# Shaping a minibinder against a G-D-S-L family lipolytic protein

The target is a G-D-S-L family lipolytic protein from Desulfovibrionaceae: MIICYFGDSLTLGYGDPSGLGWPGRVSGKLASLGVDVTSYNLGVRQDATTRMAKRWKAEAEPRRMPSREYKLVFSFGVADQSNKVAPADSLAAAEAMLTEAMDMGEVLLVGPPPVSNPETTRRIGTLSEQFAGLCERLGLPYVPVIDAMLAHPVYGKALEDGDGAHPSALGYAVLAECILESEPARDFFGLE

The starting design is an 85-residue minibinder: MLTKTQKKIKKLAEQLEELIEKFKDPKKYSVEDLVEAKKSLENIIDKLQEIMDKEGVNPNRLKQQAKFLLRKVKKEIREREEAAQ

Predicted structure:
Amino acid sequence: MIICYFGDSLTLGYGDPSGLGWPGRVSGKLASLGVDVTSYNLGVRQDATTRMAKRWKAEAEPRRMPSREYKLVFSFGVADQSNKVAPADSLAAAEAMLTEAMDMGEVLLVGPPPVSNPETTRRIGTLSEQFAGLCERLGLPYVPVIDAMLAHPVYGKALEDGDGAHPSALGYAVLAECILESEPARDFFGLE
Amino acid sequence: MLTKTQKKIKKLAEQLEELIEKFKDPKKYSVEDLVEAKKSLENIIDKLQEIMDKEGVNPNRLKQQAKFLLRKVKKEIREREEAAQ
């Protein structure tokens, strides 16, 4: 299978000295289970949903192989806060992008994780609920992560020890585990 | 004018649309209705996969929408089976 991961710095894995982030750990787990996986981490630092909507197709198209399953995993919404994108604009860009992506391959949306700032995290939580509603309407799987990561002491400490937004290697590891344990992601990846 | 393959896809899309509308809330239906929906969705997915493998046309959106509803239906069946134990 071919997997393209689209997102912001949290998808890229910024602040992870291993270079894996959560996408590398997800793909690594699939490979360890015998899946023939080729993955591309296409995360971009500070990439709001509205900017991602303009680049994803041009970056995804060359990575297709006609004889292979093609999976597109999106995660966005954190950089939208620092770029001051209105939630309505994030949702409109997400809807257009995800709708078109479903014609190219199988699509998964992973929700935005929390940051240390409580007000920003509340906005991310509201946006995550709106993304869940969007995915329900579009008929695509959604993995919310904000509540699980808020409850996770390792993730919270990783944010505090860093810049308040980007977890360490351990933080990205628990985020990857949260995703892989979720029913929507397990079904999406063909896992038990 | 629709090709033979396009007519097959259109028929499957219409069947899927009816199932999506009917089973928006699986909790409202009997186990027997849910089992029938599961079989219908599995058949739609299998036929879409056959088209993808054989005809060089890629109805990814329809297949993914069918898989999404199938997951909801299977979850409700499982929960009722567990509640009966």

Nothing here is measured in a lab: both the structures and the effect of each change are computed predictions.

The binder meets the target with its third helix. Binder residues N60, R61, Q64 and K67 lie along the target's stretch from T99 to V107, where a helix turns into a strand. Binder F68 rests against the target's E136, G139 and L140, with binder K72 paired to E136. Farther along, binder R71 and R78 reach a target helix carrying E183, P184 and D187. Each step starts from the running best and is compared with it.

## The target's helix-to-strand turn

Would you expect Q64N to bind less well than the starting design? No, better binding is predicted. Binder Q64 touches the target's M102, E106 and V107 and hydrogen-bonds to the V107 backbone. Asparagine, the same amide on a chain one carbon shorter, bonds to the backbone at M102 and G105 as well, while binder N60 gains contact with target D103 and M104. The shorter reach probably lets the helix settle into the turn. Q64N joins the running best.

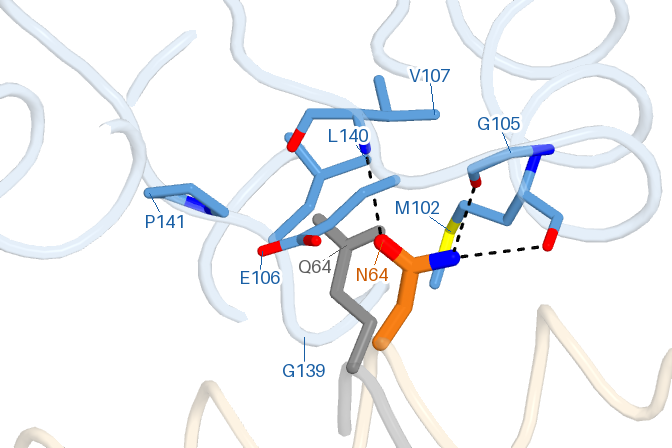
Q64N beside target M102, G105, E106 and V107, with the old side chain in gray, the new one in orange and target residues in blue. These views use one predicted model apiece and draw its polar contacts as dashes; the text goes by what most predictions agree on, which may be fewer bonds.

If we make R61N, do we lose affinity? Yes, predicted affinity falls. Binder R61 hydrogen-bonds to the backbone of target T99 and forms a salt bridge with target D103. Asparagine retains only a bond between its own backbone and that of target M102, apparently lacking the length and charge for the rest. R61 stays.

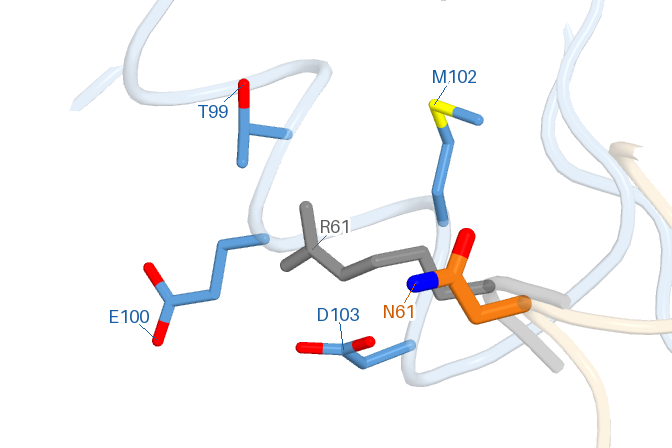
R61N beside target T99, E100, M102 and D103.

## The binder's first helix

Can you tell how binding shifts, if at all, with I20K? In the prediction, it hardly moves. Position 20 sits in the binder's first helix, where neither isoleucine nor lysine keeps in touch with the target. The change is not carried forward.

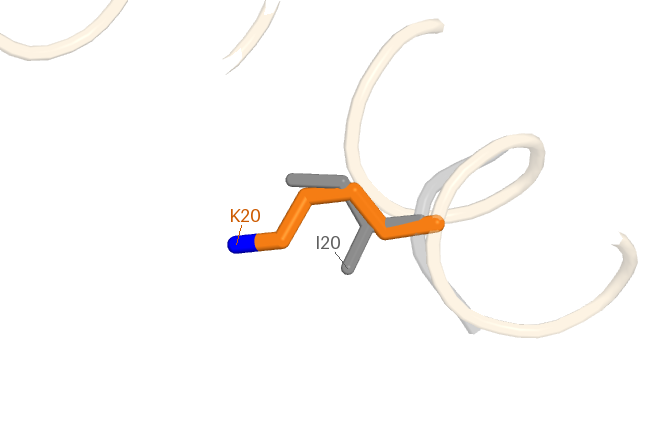
I20K, with no target residue near enough to be drawn.

## The target helix around P184

Does R71F weaken the interaction? No, the modelled interaction tightens. Binder R71 lies against target E183, P184 and D187, forming a salt bridge with E183. Phenylalanine covers the same residues, and binder K75 now pairs with E183. A flat ring plausibly suits the proline and the nonpolar stems of the acidic side chains, leaving the lysine to supply the charge. R71F is kept alongside Q64N.

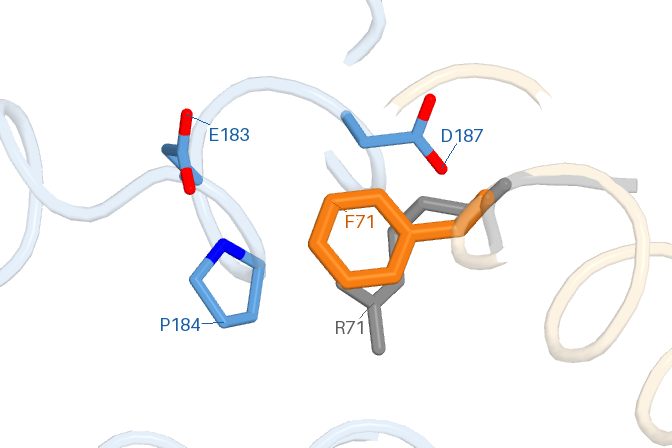
R71F beside target E183, P184 and D187.

## The target loop from G139 to P141

Would you expect F68R to bind less well than the running best? Yes, far weaker binding is predicted. Binder F68, in the middle of the third helix, lays its ring across target E136, G139, L140 and P141. With arginine, the binder cannot be placed reliably, so there are no new contacts to read. A flexible, charged chain seems a poor substitute on this largely nonpolar patch.

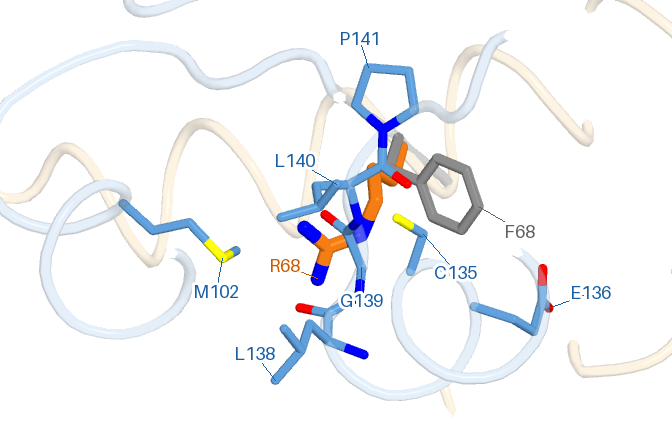
F68R laid onto the earlier design's pose, beside target E136, G139, L140 and P141.

If we make F68E, do we lose affinity? Yes, computed affinity falls sharply, and again no dependable arrangement emerges. Glutamate removes the ring and would bring a negative charge near target E136. Since both charges fare badly, the missing ring is the likelier common cause.

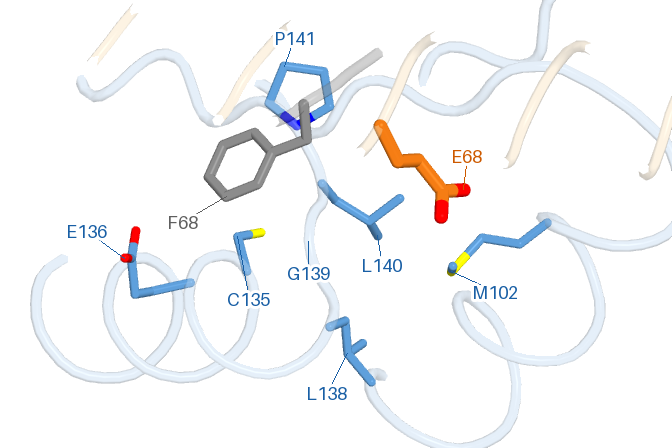
F68E beside target M102, E136, G139, L140 and P141.

How does binding shift, if at all, with F68S? It is predicted to shift far downward, with the binder's position once more uncertain. Serine is small and neutral, which suggests that avoiding charge is not enough and that the loop needs a broad surface against it. F68 is retained.

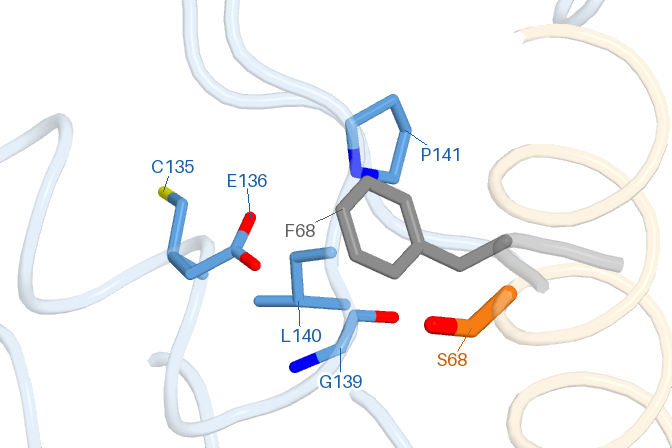
F68S beside target C135, E136, G139, L140 and P141.

## Around the target's E106 and E136

Do K63Y and K72N together weaken the interaction? Yes, the predicted interaction weakens. Binder K63 forms a salt bridge with target E106, and binder K72 with target E136. Tyrosine merely leans on E106, and asparagine has no lasting partner. Binder K67 also loses its close fit against E106. The lost charge pairs may be responsible, but this step cannot divide the blame between the changes. Neither is kept.

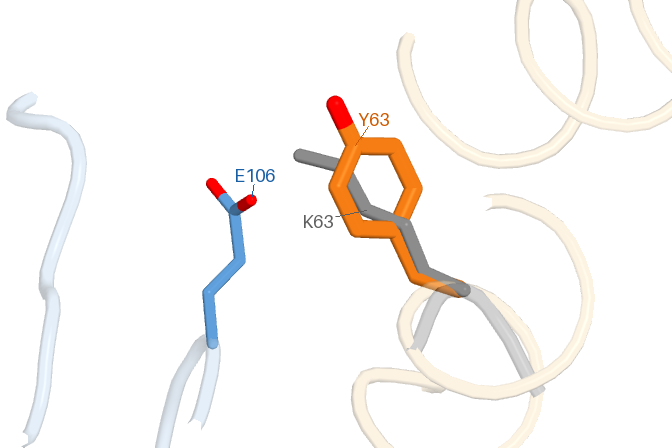
K63Y beside target E106.

Would you expect F68Y to bind less well than the running best? No, comparable binding is predicted. Tyrosine covers target E136, G139, L140 and P141 as phenylalanine does, and adds a hydrogen bond to E136 that brings no clear benefit. This supports the idea that the aromatic ring is what matters here. The running best keeps F68.

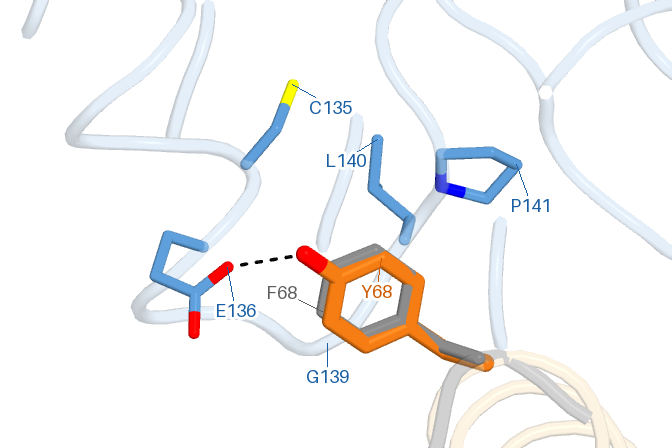
F68Y beside target E136, G139, L140 and P141.

## The target's stretch from T99 to E106

If we make R61L, do we lose affinity? Yes, modelled affinity drops. Leucine preserves the contact and backbone bond with target M102, but gives up arginine's hydrogen bond to target T99 and salt bridge to target D103. Asparagine loses those links too, so they probably explain the preference for arginine. R61 stays again.

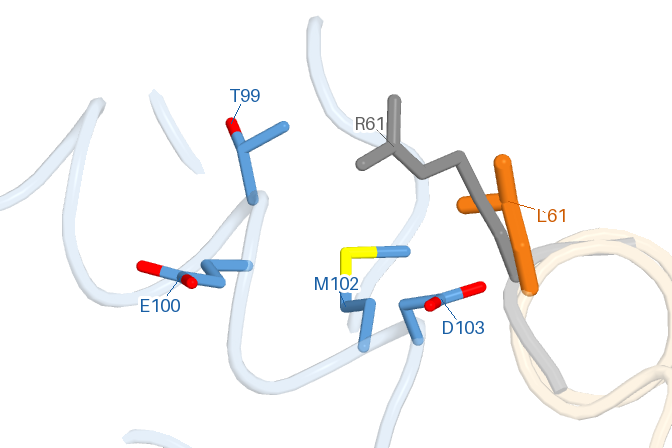
R61L beside target T99, M102 and D103.

Can you say which way binding moves, if at all, with K67R? The prediction moves downward. Binder K67 lies against target E106 and forms a salt bridge with it, despite sitting near the positive charge of target K71. Arginine keeps the E106 interactions and no longer sits close to that like charge, so the contacts do not explain the loss. The change is dropped.

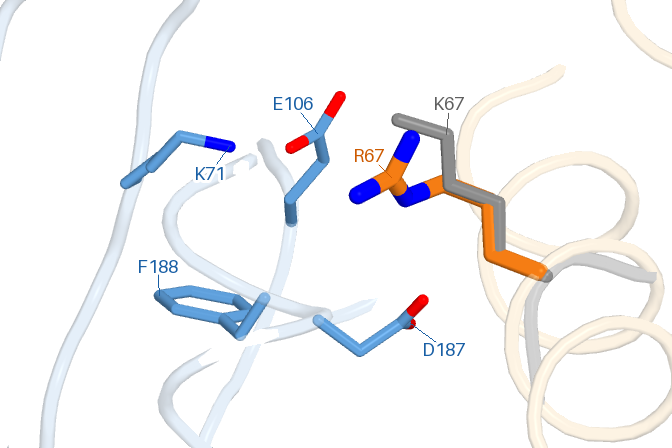
K67R beside target K71, E106, D187 and F188.

Does K67T weaken the interaction? Yes, it is predicted to weaken it greatly. Threonine loses lysine's hold on target E106 and only grazes target D187. It is short and uncharged, and its branched shape is less suited to a helix. Losing E106 may be why it fares so much more poorly than arginine. Binder K67 remains.

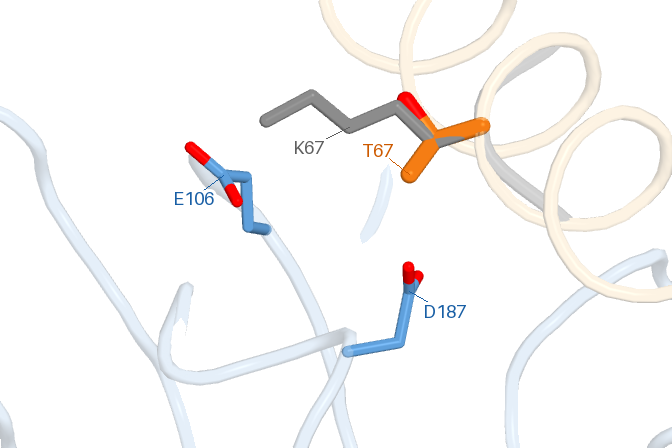
K67T beside target E106 and D187.

Would you expect K63L to bind less well than the running best? No, similar binding is expected. Leucine gives up the salt bridge to target E106 and finds no regular contact in its place, so this bridge appears dispensable. That casts suspicion on K72N in the earlier pair, although tyrosine at binder position 63 could carry a cost of its own. K63 stays.

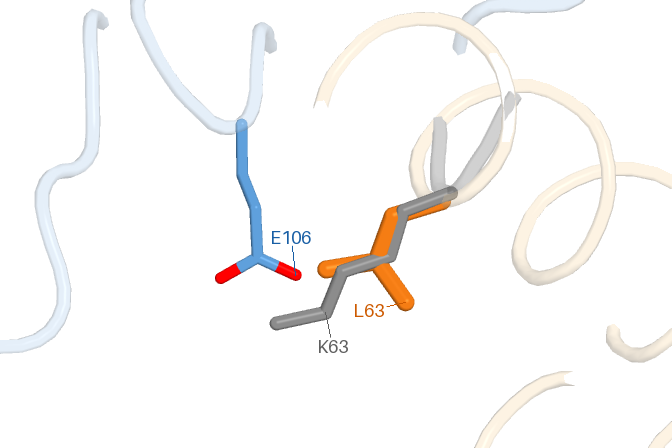
K63L beside target E106.

## The target's D103, M104 and their surroundings

If we make N60R, do we lose affinity? Yes, predicted affinity falls steeply. Binder N60, early in the third helix, nestles against target D103, M104 and G105 and hydrogen-bonds to the backbone of D103 and M104. Arginine loses the D103 bond and brings its positive charge near target R64. Binder N64 also loses its bond to target V107 and its snug fit with target M102, while binder K67 sits less closely against target E106. Bulk and repulsion together may unseat this part of the helix. N60 is retained.

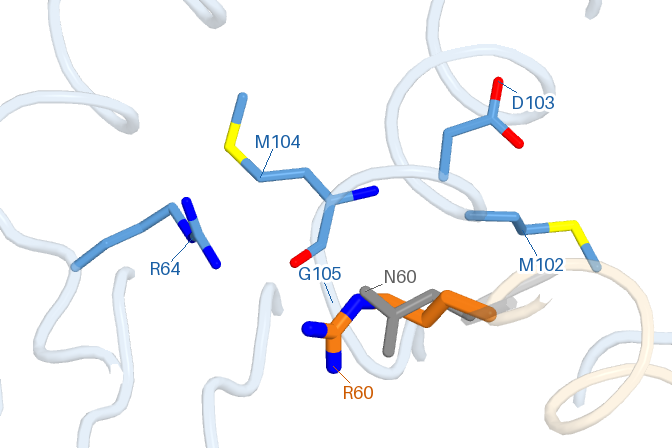
N60R beside target R64, D103, M104 and G105.

How does binding shift, if at all, with V57Q and N58E together? It is predicted to shift upward. Both positions lie in the binder loop before the third helix. Binder N58 only brushes target D103, whereas E58 forms a salt bridge with target R64. Neither valine nor glutamine at position 57 holds a contact with the target. The new charge pair is a plausible explanation, but neither change is tested alone, so the gain belongs to the pair. Both are kept.

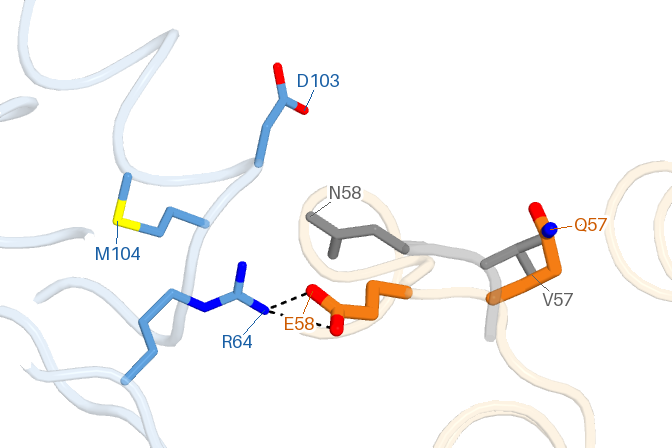
V57Q and N58E with target R64, D103 and M104.

## The whole interface

The best design overall carries V57Q, N58E, Q64N and R71F. It is predicted to bind far better than the starting design, and its interface is modelled with confidence.

Its sequence is: MLTKTQKKIKKLAEQLEELIEKFKDPKKYSVEDLVEAKKSLENIIDKLQEIMDKEGQEPNRLKNQAKFLLFKVKKEIREREEAAQ

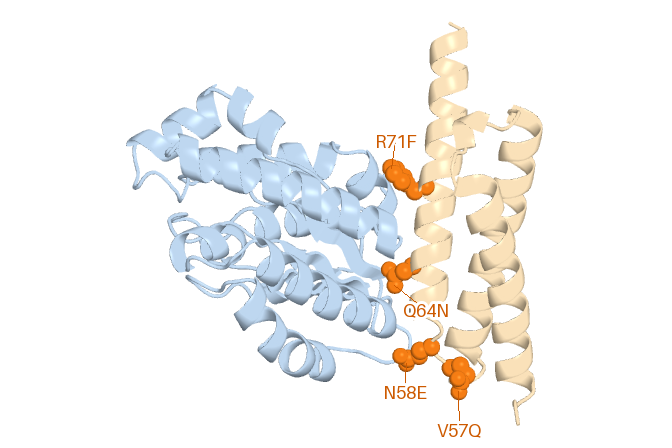
The whole final complex, with the target in pale blue, the binder in pale orange and the side chains that differ from the start as orange spheres.

At the target's helix-to-strand turn, the predictions favor short amides that bond to exposed backbone: asparagine at binder positions 60 and 64. Beside them, they favor arginine at 61 for target T99 and D103, and lysine at 67 for target E106. They also favor aromatic rings, with phenylalanine or tyrosine at 68 over the target's G139 to P141 loop, and phenylalanine at 71 against target P184.

Complementary charges surround these positions in the favored design. Binder E58, introduced with Q57, meets target R64. Binder K72 meets target E136, binder K74 meets target D187, and binder K75 and R78 meet target E183, though none of these pairs is tested in isolation. Lysine at binder position 20 and leucine at 63 make little predicted difference.

The changes to avoid most, by these predictions, are a charged or small polar residue in place of the ring at 68, arginine at 60 and threonine at 67. Asparagine or leucine at 61, K63Y combined with K72N, and even the conservative K67R carry smaller but clear predicted costs.